The target is a MaoC-like domain-containing protein from Rhodocyclales.

Target sequence: MGIDLINAEIGAVLAECVCPARNKDELAQYAQASGDMNPLHLDEAFARKAGFDNLVVHGMLNMAVLGRLLTDHFESDAILGFSTRFEGVLKVGEPTRVSMSLLERNGEYAEVALEMLTDEGRRIVSGRAKVGL

Starting nanobody, numbered sequentially along the chain: QVKLEESGGGSVQAGGSLRLSCAASGHFSDNYLMGWFRQVPGKEREGVARIDSSDGSTWYADSVRDRFTISQDNAKNTVYLQMNSLKLEDTAIYYCTLLYYGRRRGGDLVMVWGQGTQVTVSS

A model of the two together, with the target as the first chain:
Amino acid sequence: MGIDLINAEIGAVLAECVCPARNKDELAQYAQASGDMNPLHLDEAFARKAGFDNLVVHGMLNMAVLGRLLTDHFESDAILGFSTRFEGVLKVGEPTRVSMSLLERNGEYAEVALEMLTDEGRRIVSGRAKVGL
Amino acid sequence: QVKLEESGGGSVQAGGSLRLSCAASGHFSDNYLMGWFRQVPGKEREGVARIDSSDGSTWYADSVRDRFTISQDNAKNTVYLQMNSLKLEDTAIYYCTLLYYGRRRGGDLVMVWGQGTQVTVSS
Repeated sequence: MGIDLINAEIGAVLAECVCPARNKDELAQYAQASGDMNPLHLDEAFARKAGFDNLVVHGMLNMAVLGRLLTDHFESDAILGFSTRFEGVLKVGEPTRVSMSLLERNGEYAEVALEMLTDEGRRIVSGRAKVGL
Repeated sequence: QVKLEESGGGSVQAGGSLRLSCAASGHFSDNYLMGWFRQVPGKEREGVARIDSSDGSTWYADSVRDRFTISQDNAKNTVYLQMNSLKLEDTAIYYCTLLYYGRRRGGDLVMVWGQGTQVTVSS
């Protein structure tokens, strides 16, 4: 059981998850724990006056979803590197799909690409990981 | 440091037009939102228009829809606000804004404000 990094084709989707939309209580909990009290995450009236139809999800919460997909499928000591790049704004109420695909491999490790997309295909976060074979 | 340079404000009679521009410089993410807020003295700032650099999608406040148009030149990190059919109620200070995720530690959300440019509409 597990991902077959040896036999997968380059470009193959290795894993996916559907991630339920965030709600405002989750954002409030994260704000309290992290100290990130930016009103775009917490104040619905402010967010709407800024032109968002709902609160903006913290970027760290989005990155954490990519990290979870990676650790759900690989042992922590096999993950040799992981980096992310924030690509777009995600709002409360928007579900996402996170996927991992094979970029390349050699005899020692594979590189995988990760991405988070909304249902409309808008990219929210991209990532790259190096996994030992 | 990220900087915003605004231009194009001024005075115009009701029914007239103005065009604002805003250029962003400095180090920020490739995907960002740029746009405009406005503020009437004594009132809170409110969003006017915004454009997403990644797909060109736009948003407009209801009070300006069909009269204002936002556009971008991504090669120059510049946005333009064409303001047509101006009304007395459009008189305000207009602030360019840039919204992006910073690169460190998964990126804090950063909102940058310009210095503001006055738009005055007279009868």

All structures and binding effects described here were predicted by computation, and none was measured in a laboratory.

## Variant 1: D30->L

The mutation D30->L, in CDR1 of the nanobody, was expected to leave affinity about the same. In the starting design, which served as the first parent, D30 only grazed the target's R85. The leucine made no lasting contact with the target at all. An aspartate near an arginine can offer electrostatic attraction, but this pairing seemed too loose for its loss to matter. The mutation was not kept.

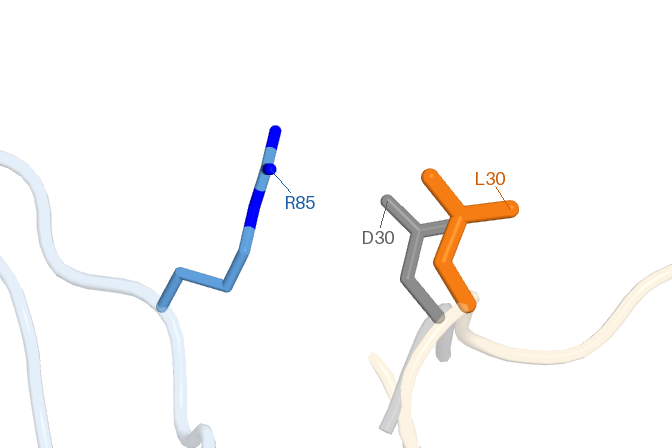
D30->L beside the target's R85, with the old side chain in gray, the new one in orange and the target in blue. Throughout, dashed lines are the polar contacts of just the one model drawn; some don't hold up in repeat predictions, and the text doesn't count them.

## Variant 2: L33->V

Shortening another CDR1 residue, through L33->V, was expected to reduce affinity. The parent's L33 lay against the aromatic ring of the target's F52, whereas the valine variant could not be placed on the target with confidence. Valine is also hydrophobic, but it is a carbon shorter and branches next to the backbone. It may have lacked the reach to meet the ring, and the parent kept its leucine.

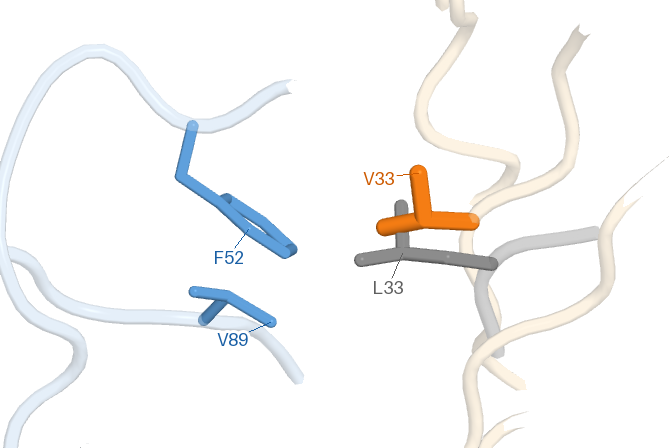
L33->V, shown with F52 and V89 of the target.

## Variant 3: D30->Y

With D30->Y, no appreciable change in affinity was expected. The faint contact between the aspartate and the target's R85 gave way to an equally faint one between the tyrosine and the target's E87. Acidic, aliphatic and aromatic side chains had now fared alike at position 30, which suggested a peripheral site where extra bulk found little to rest against. D30 stayed.

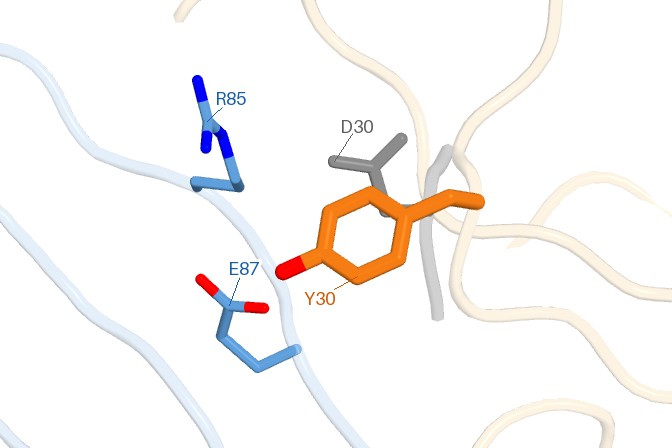
D30->Y near the target's R85 and E87.

## Variant 4: L33->G

The L33->G variant was expected to have reduced affinity relative to the parent. Glycine removed the whole side chain that had met the target's F52, and no reliable bound arrangement emerged. Glycine also makes a backbone more flexible, which may have added to the cost. The simplest reading that covered both valine and glycine, however, was that position 33 needed enough hydrocarbon to reach F52. The mutation was set aside.

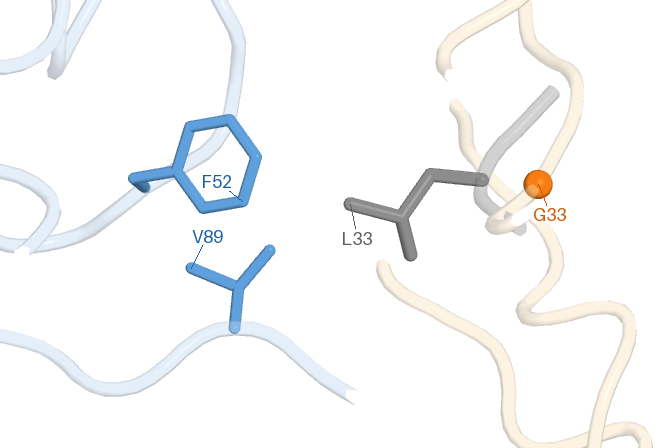
L33->G, with the target residues F52 and V89.

## Variant 5: D108->V

In CDR3, D108->V was expected to enhance affinity greatly. The parent's D108 sat close to the target's D36, bringing two negative charges together. The valine that replaced it was neutral and only brushed D36.

Because the new side chain made so little contact, the gain probably came from relief of repulsion. Neighboring carboxylates repel each other, and both give up some favorable hydration when an interface closes around them. Valine was the only replacement tried here, so it remained open whether other neutral residues would do as well. This variant became the parent.

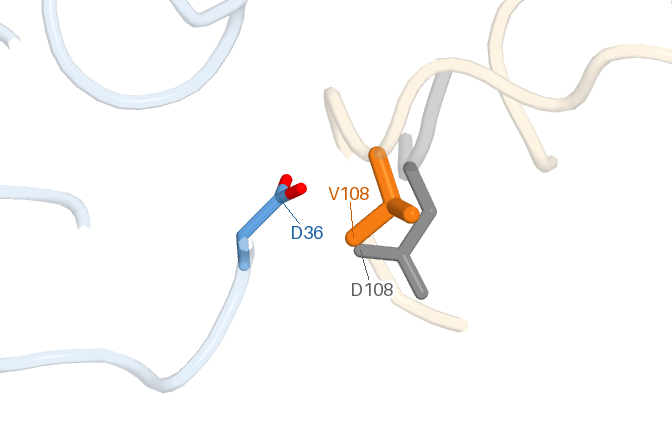
D108->V next to the target's D36.

## Variant 6: L109->V

A large reduction in affinity was expected from L109->V, at the next position in CDR3. In the parent, the backbone of L109 formed a hydrogen bond with the target's N38, and in the starting design its side chain had rested on the target's L40 and H41. The valine variant yielded no dependable model of the complex.

Valine has the same backbone groups as leucine, so the hydrogen bond alone did not explain the result. A shorter side chain with an earlier branch may have fitted the surface poorly or shifted the backbone out of position. L109 was retained.

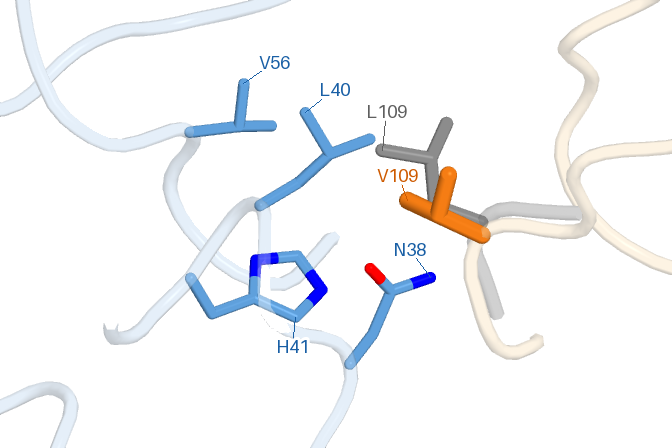
L109->V among the target's N38, L40, H41 and V56.

## Variant 7: Y101->K

The CDR3 mutation Y101->K was expected to reduce affinity sharply. The parent's tyrosine leaned on the target's F86, and with lysine in its place the binding mode became uncertain. A broad, rigid ring suits a phenylalanine neighbor. Lysine offers a narrow, flexible chain ending in a charge that is costly to withdraw from water. Either the lost ring or the added charge could have been responsible, and the parent was left unchanged.

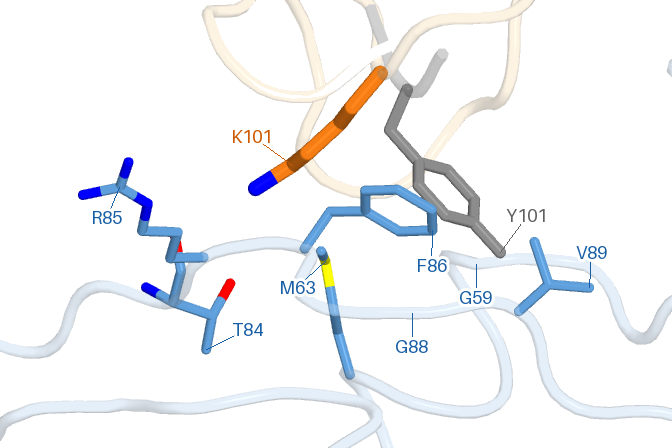
Y101->K, with target residues including G59, F86 and V89.

## Variant 8: W59->G

Replacing a CDR2 tryptophan, in W59->G, was also expected to reduce affinity greatly. The nanobody's W59 had covered the target's G51, and the glycine variant had no convincing position on the target. Because a target glycine has no side chain, it leaves its backbone open for a flat ring to lie across. Removing the indole probably took away this close fit, although a change so drastic could also have disturbed the nanobody itself. W59 remained.

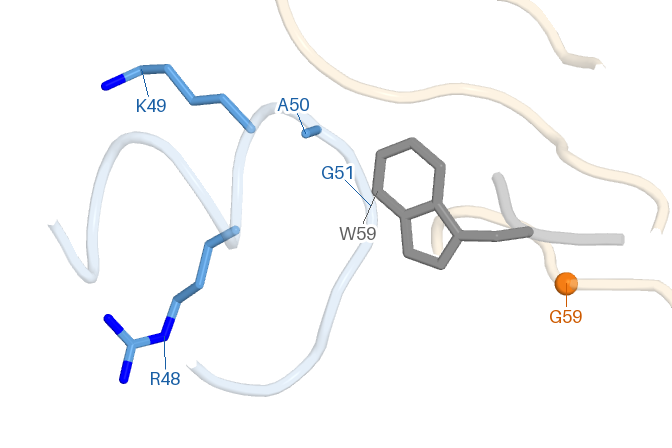
W59->G opposite the target's R48, K49, A50 and G51.

## Variant 9: G102->S

For G102->S, in CDR3, the expectation was a large enhancement of affinity. Neither the glycine nor the serine kept up any contact with the target. The difference appeared at the neighboring nanobody residue, Y101, which gained contact with the target's V89. It also formed a hydrogen bond to the backbone of the target's V57, a bond present in the starting design but absent from the parent.

Serine permits fewer backbone conformations than glycine, so it may have steadied the loop in a shape that seated the tyrosine well. The contacts did not establish that mechanism, but they pointed to an indirect effect. This variant, carrying both V108 and S102, became the parent.

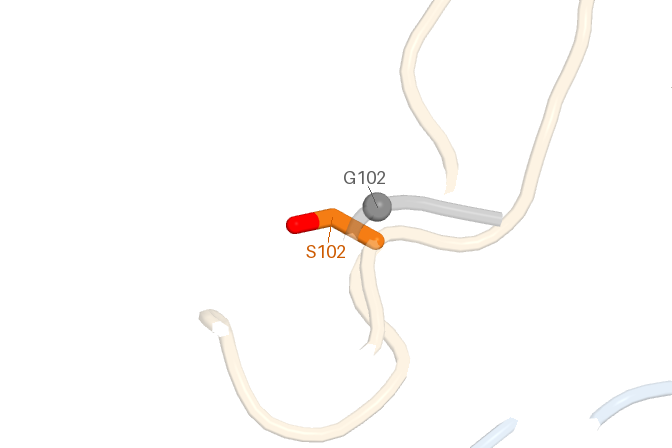
G102->S, with no target residue near enough to be drawn.

## Variant 10: Y101->W

Enlarging the ring with Y101->W was expected to reduce affinity. The parent's tyrosine touched the target's G59, F86 and V89 and hydrogen-bonded to the V57 backbone. Tryptophan kept the contacts with F86 and V89 but lost those with G59 and V57. Elsewhere, the nanobody's N31 gained a hydrogen bond to the F86 backbone, while its L33 came away from the target's F52 and its L109 from the target's L40.

Those distant changes suggested that the bulkier ring had shifted the way the nanobody sat. Taken with the lysine variant, the result implied that the site suited tyrosine's particular combination of ring size and hydroxyl group. Y101 was kept.

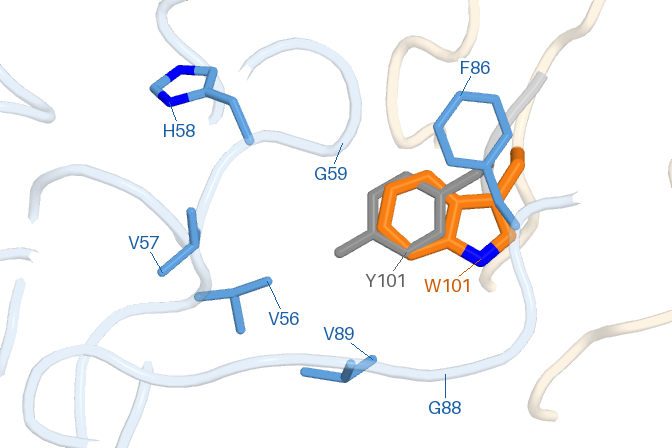
Y101->W, surrounded by target residues including V57, G59, F86 and V89.

## Variant 11: R50->V

Affinity was expected to be greatly reduced by R50->V, in CDR2. The nanobody's R50 had hydrogen-bonded to the backbone of the target's A50 and G51 while lying along G51 and F52. With valine, the complex could not be modelled with confidence. Arginine can donate hydrogen bonds to backbone carbonyls and also present a long, partly flat surface to nearby groups. Valine has neither the donors nor the length, so it probably failed in both roles. The mutation was rejected.

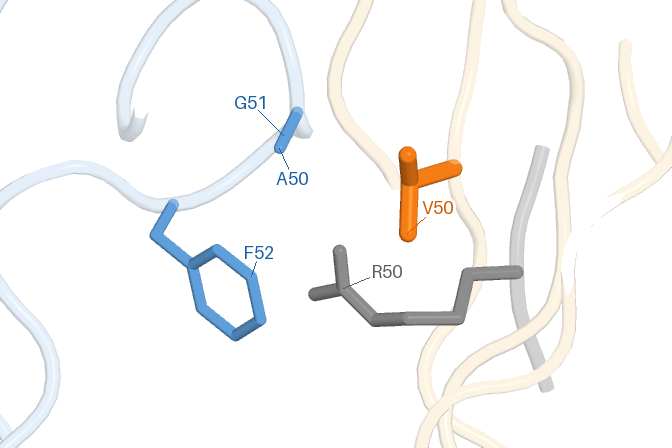
The nanobody's R50->V facing the target's A50, G51 and F52.

## Variant 12: L99->T

The CDR3 mutation L99->T was expected to reduce affinity. The parent's leucine bridged the target's L40 and F52, whereas threonine only skimmed L40. Being smaller and more polar, threonine probably covered too little of this hydrophobic patch, and it gained no hydrogen bond to the target in return. The parent kept L99.

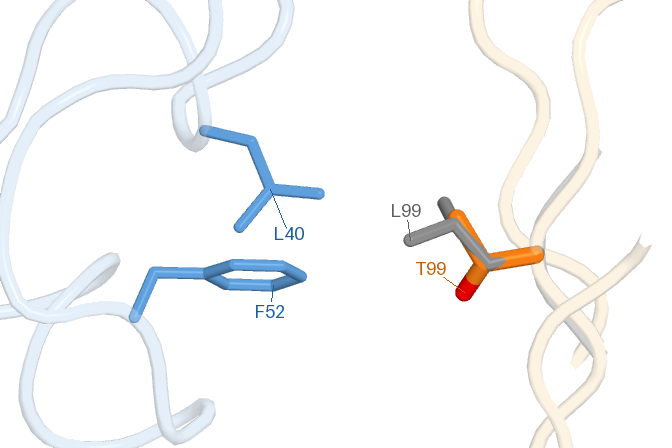
L99->T with the target's L40 and F52.

## Variant 13: N31->H

Affinity was expected to stay much as it was with N31->H, in CDR1. The asparagine had formed a hydrogen bond with the target's E87. Histidine bonded to the backbone of E87 and laid its ring against E87 and G88. Both side chains can donate hydrogen bonds, and the exchange appeared roughly even despite the added contact. The mutation was not carried forward.

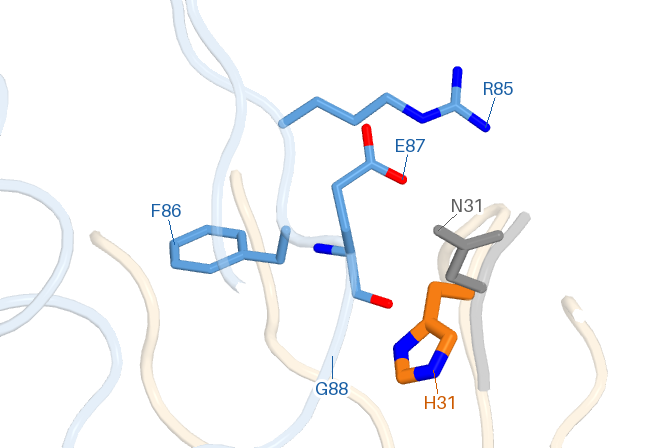
N31->H alongside the target's R85, F86, E87 and G88.

## Variant 14: L99->I

The mutation L99->I was expected to have essentially no effect on affinity. Isoleucine maintained the contact with the target's L40 but lost the one with F52, while the nanobody's M111 came into contact with L40. That new contact may have offset the loss. Set beside threonine, which branches at the same point, isoleucine suggested that hydrophobic bulk mattered more here than exact shape. The parent was unchanged.

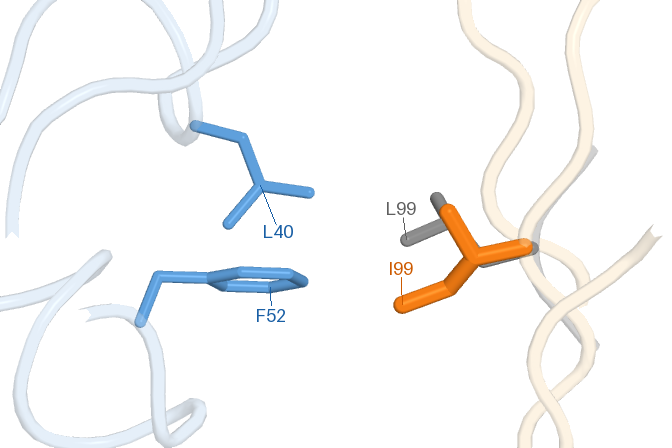
L99->I, shown with L40 and F52 of the target.

## Variant 15: L33->V

Tried again, now in the parent carrying V108 and S102, L33->V was once more expected to reduce affinity. Where leucine had met the target's F52, valine made no persistent contact, and the nanobody's Y101 also lost touch with the target's V89. This supported the earlier inference that valine was too short, and it hinted that L33 helped to position other parts of the interface. The leucine stayed.

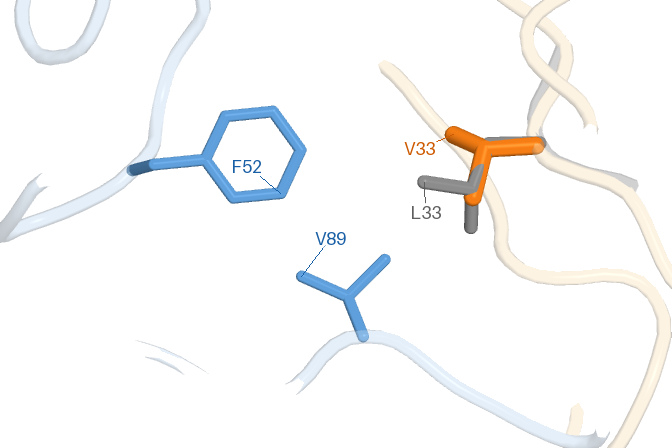
L33->V in the later parent, with the target's F52 and V89.

## Variant 16: G107->R

Introducing G107->R into CDR3 was expected to reduce affinity substantially. The glycine had lightly touched the target's G59, M60 and F86. Arginine formed a hydrogen bond to the backbone of the target's T84 and settled against F86, but the nanobody's Y101 lost both its V57 hydrogen bond and its V89 contact.

The long side chain probably crowded the site or reshaped the loop, and its new interactions did not appear to repay the disturbance of the tyrosine. The mutation was discarded.

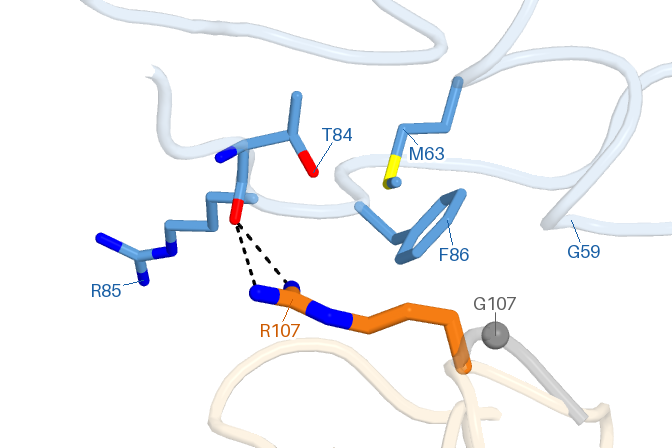
G107->R near the target's G59, M63, T84, R85 and F86.

## The final design

The best design was variant 9, which combined D108->V and G102->S. It was expected to have greatly enhanced affinity over the starting nanobody, and its interface was modelled with confidence.

Final sequence: QVKLEESGGGSVQAGGSLRLSCAASGHFSDNYLMGWFRQVPGKEREGVARIDSSDGSTWYADSVRDRFTISQDNAKNTVYLQMNSLKLEDTAIYYCTLLYYSRRRGGVLVMVWGQGTQVTVSS

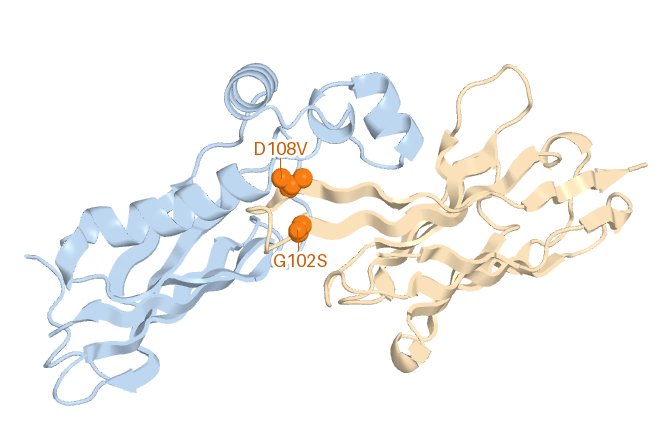
The whole final complex, with the target in pale blue, the nanobody in pale orange and the side chains that differ from the start as orange spheres.

## What the predictions favored

The predictions favored hydrophobic side chains with enough reach to cover the target's L40 and F52. The nanobody's L33 met F52, L99 spanned both residues, and L109 lay against L40, H41 and V56 while its backbone bonded to N38. Every smaller replacement tried at these positions was expected to reduce affinity, though isoleucine was tolerated at 99.

Exposed target backbone called for hydrogen-bond donors and flat surfaces. The nanobody's R50 and W59 served the target's A50 and G51, and Y101 bonded to V57 while resting on G59, F86 and V89. Serine at 102 was favored over glycine, apparently because it supported that tyrosine.

Position 31 accepted either asparagine or histidine beside the target's E87. Position 30 was tolerant in the starting design, although D30 formed a salt bridge with the target's R85 in the final model. In the framework, F37 met the target's F46 and A50, while E44 and the G47 backbone engaged K49, but the importance of these contacts was not tested.

The predictions argued against a negative charge at 108 beside the target's D36, against trimming R50, W59 or the leucines, and against changes that unseated Y101, such as arginine in place of G107.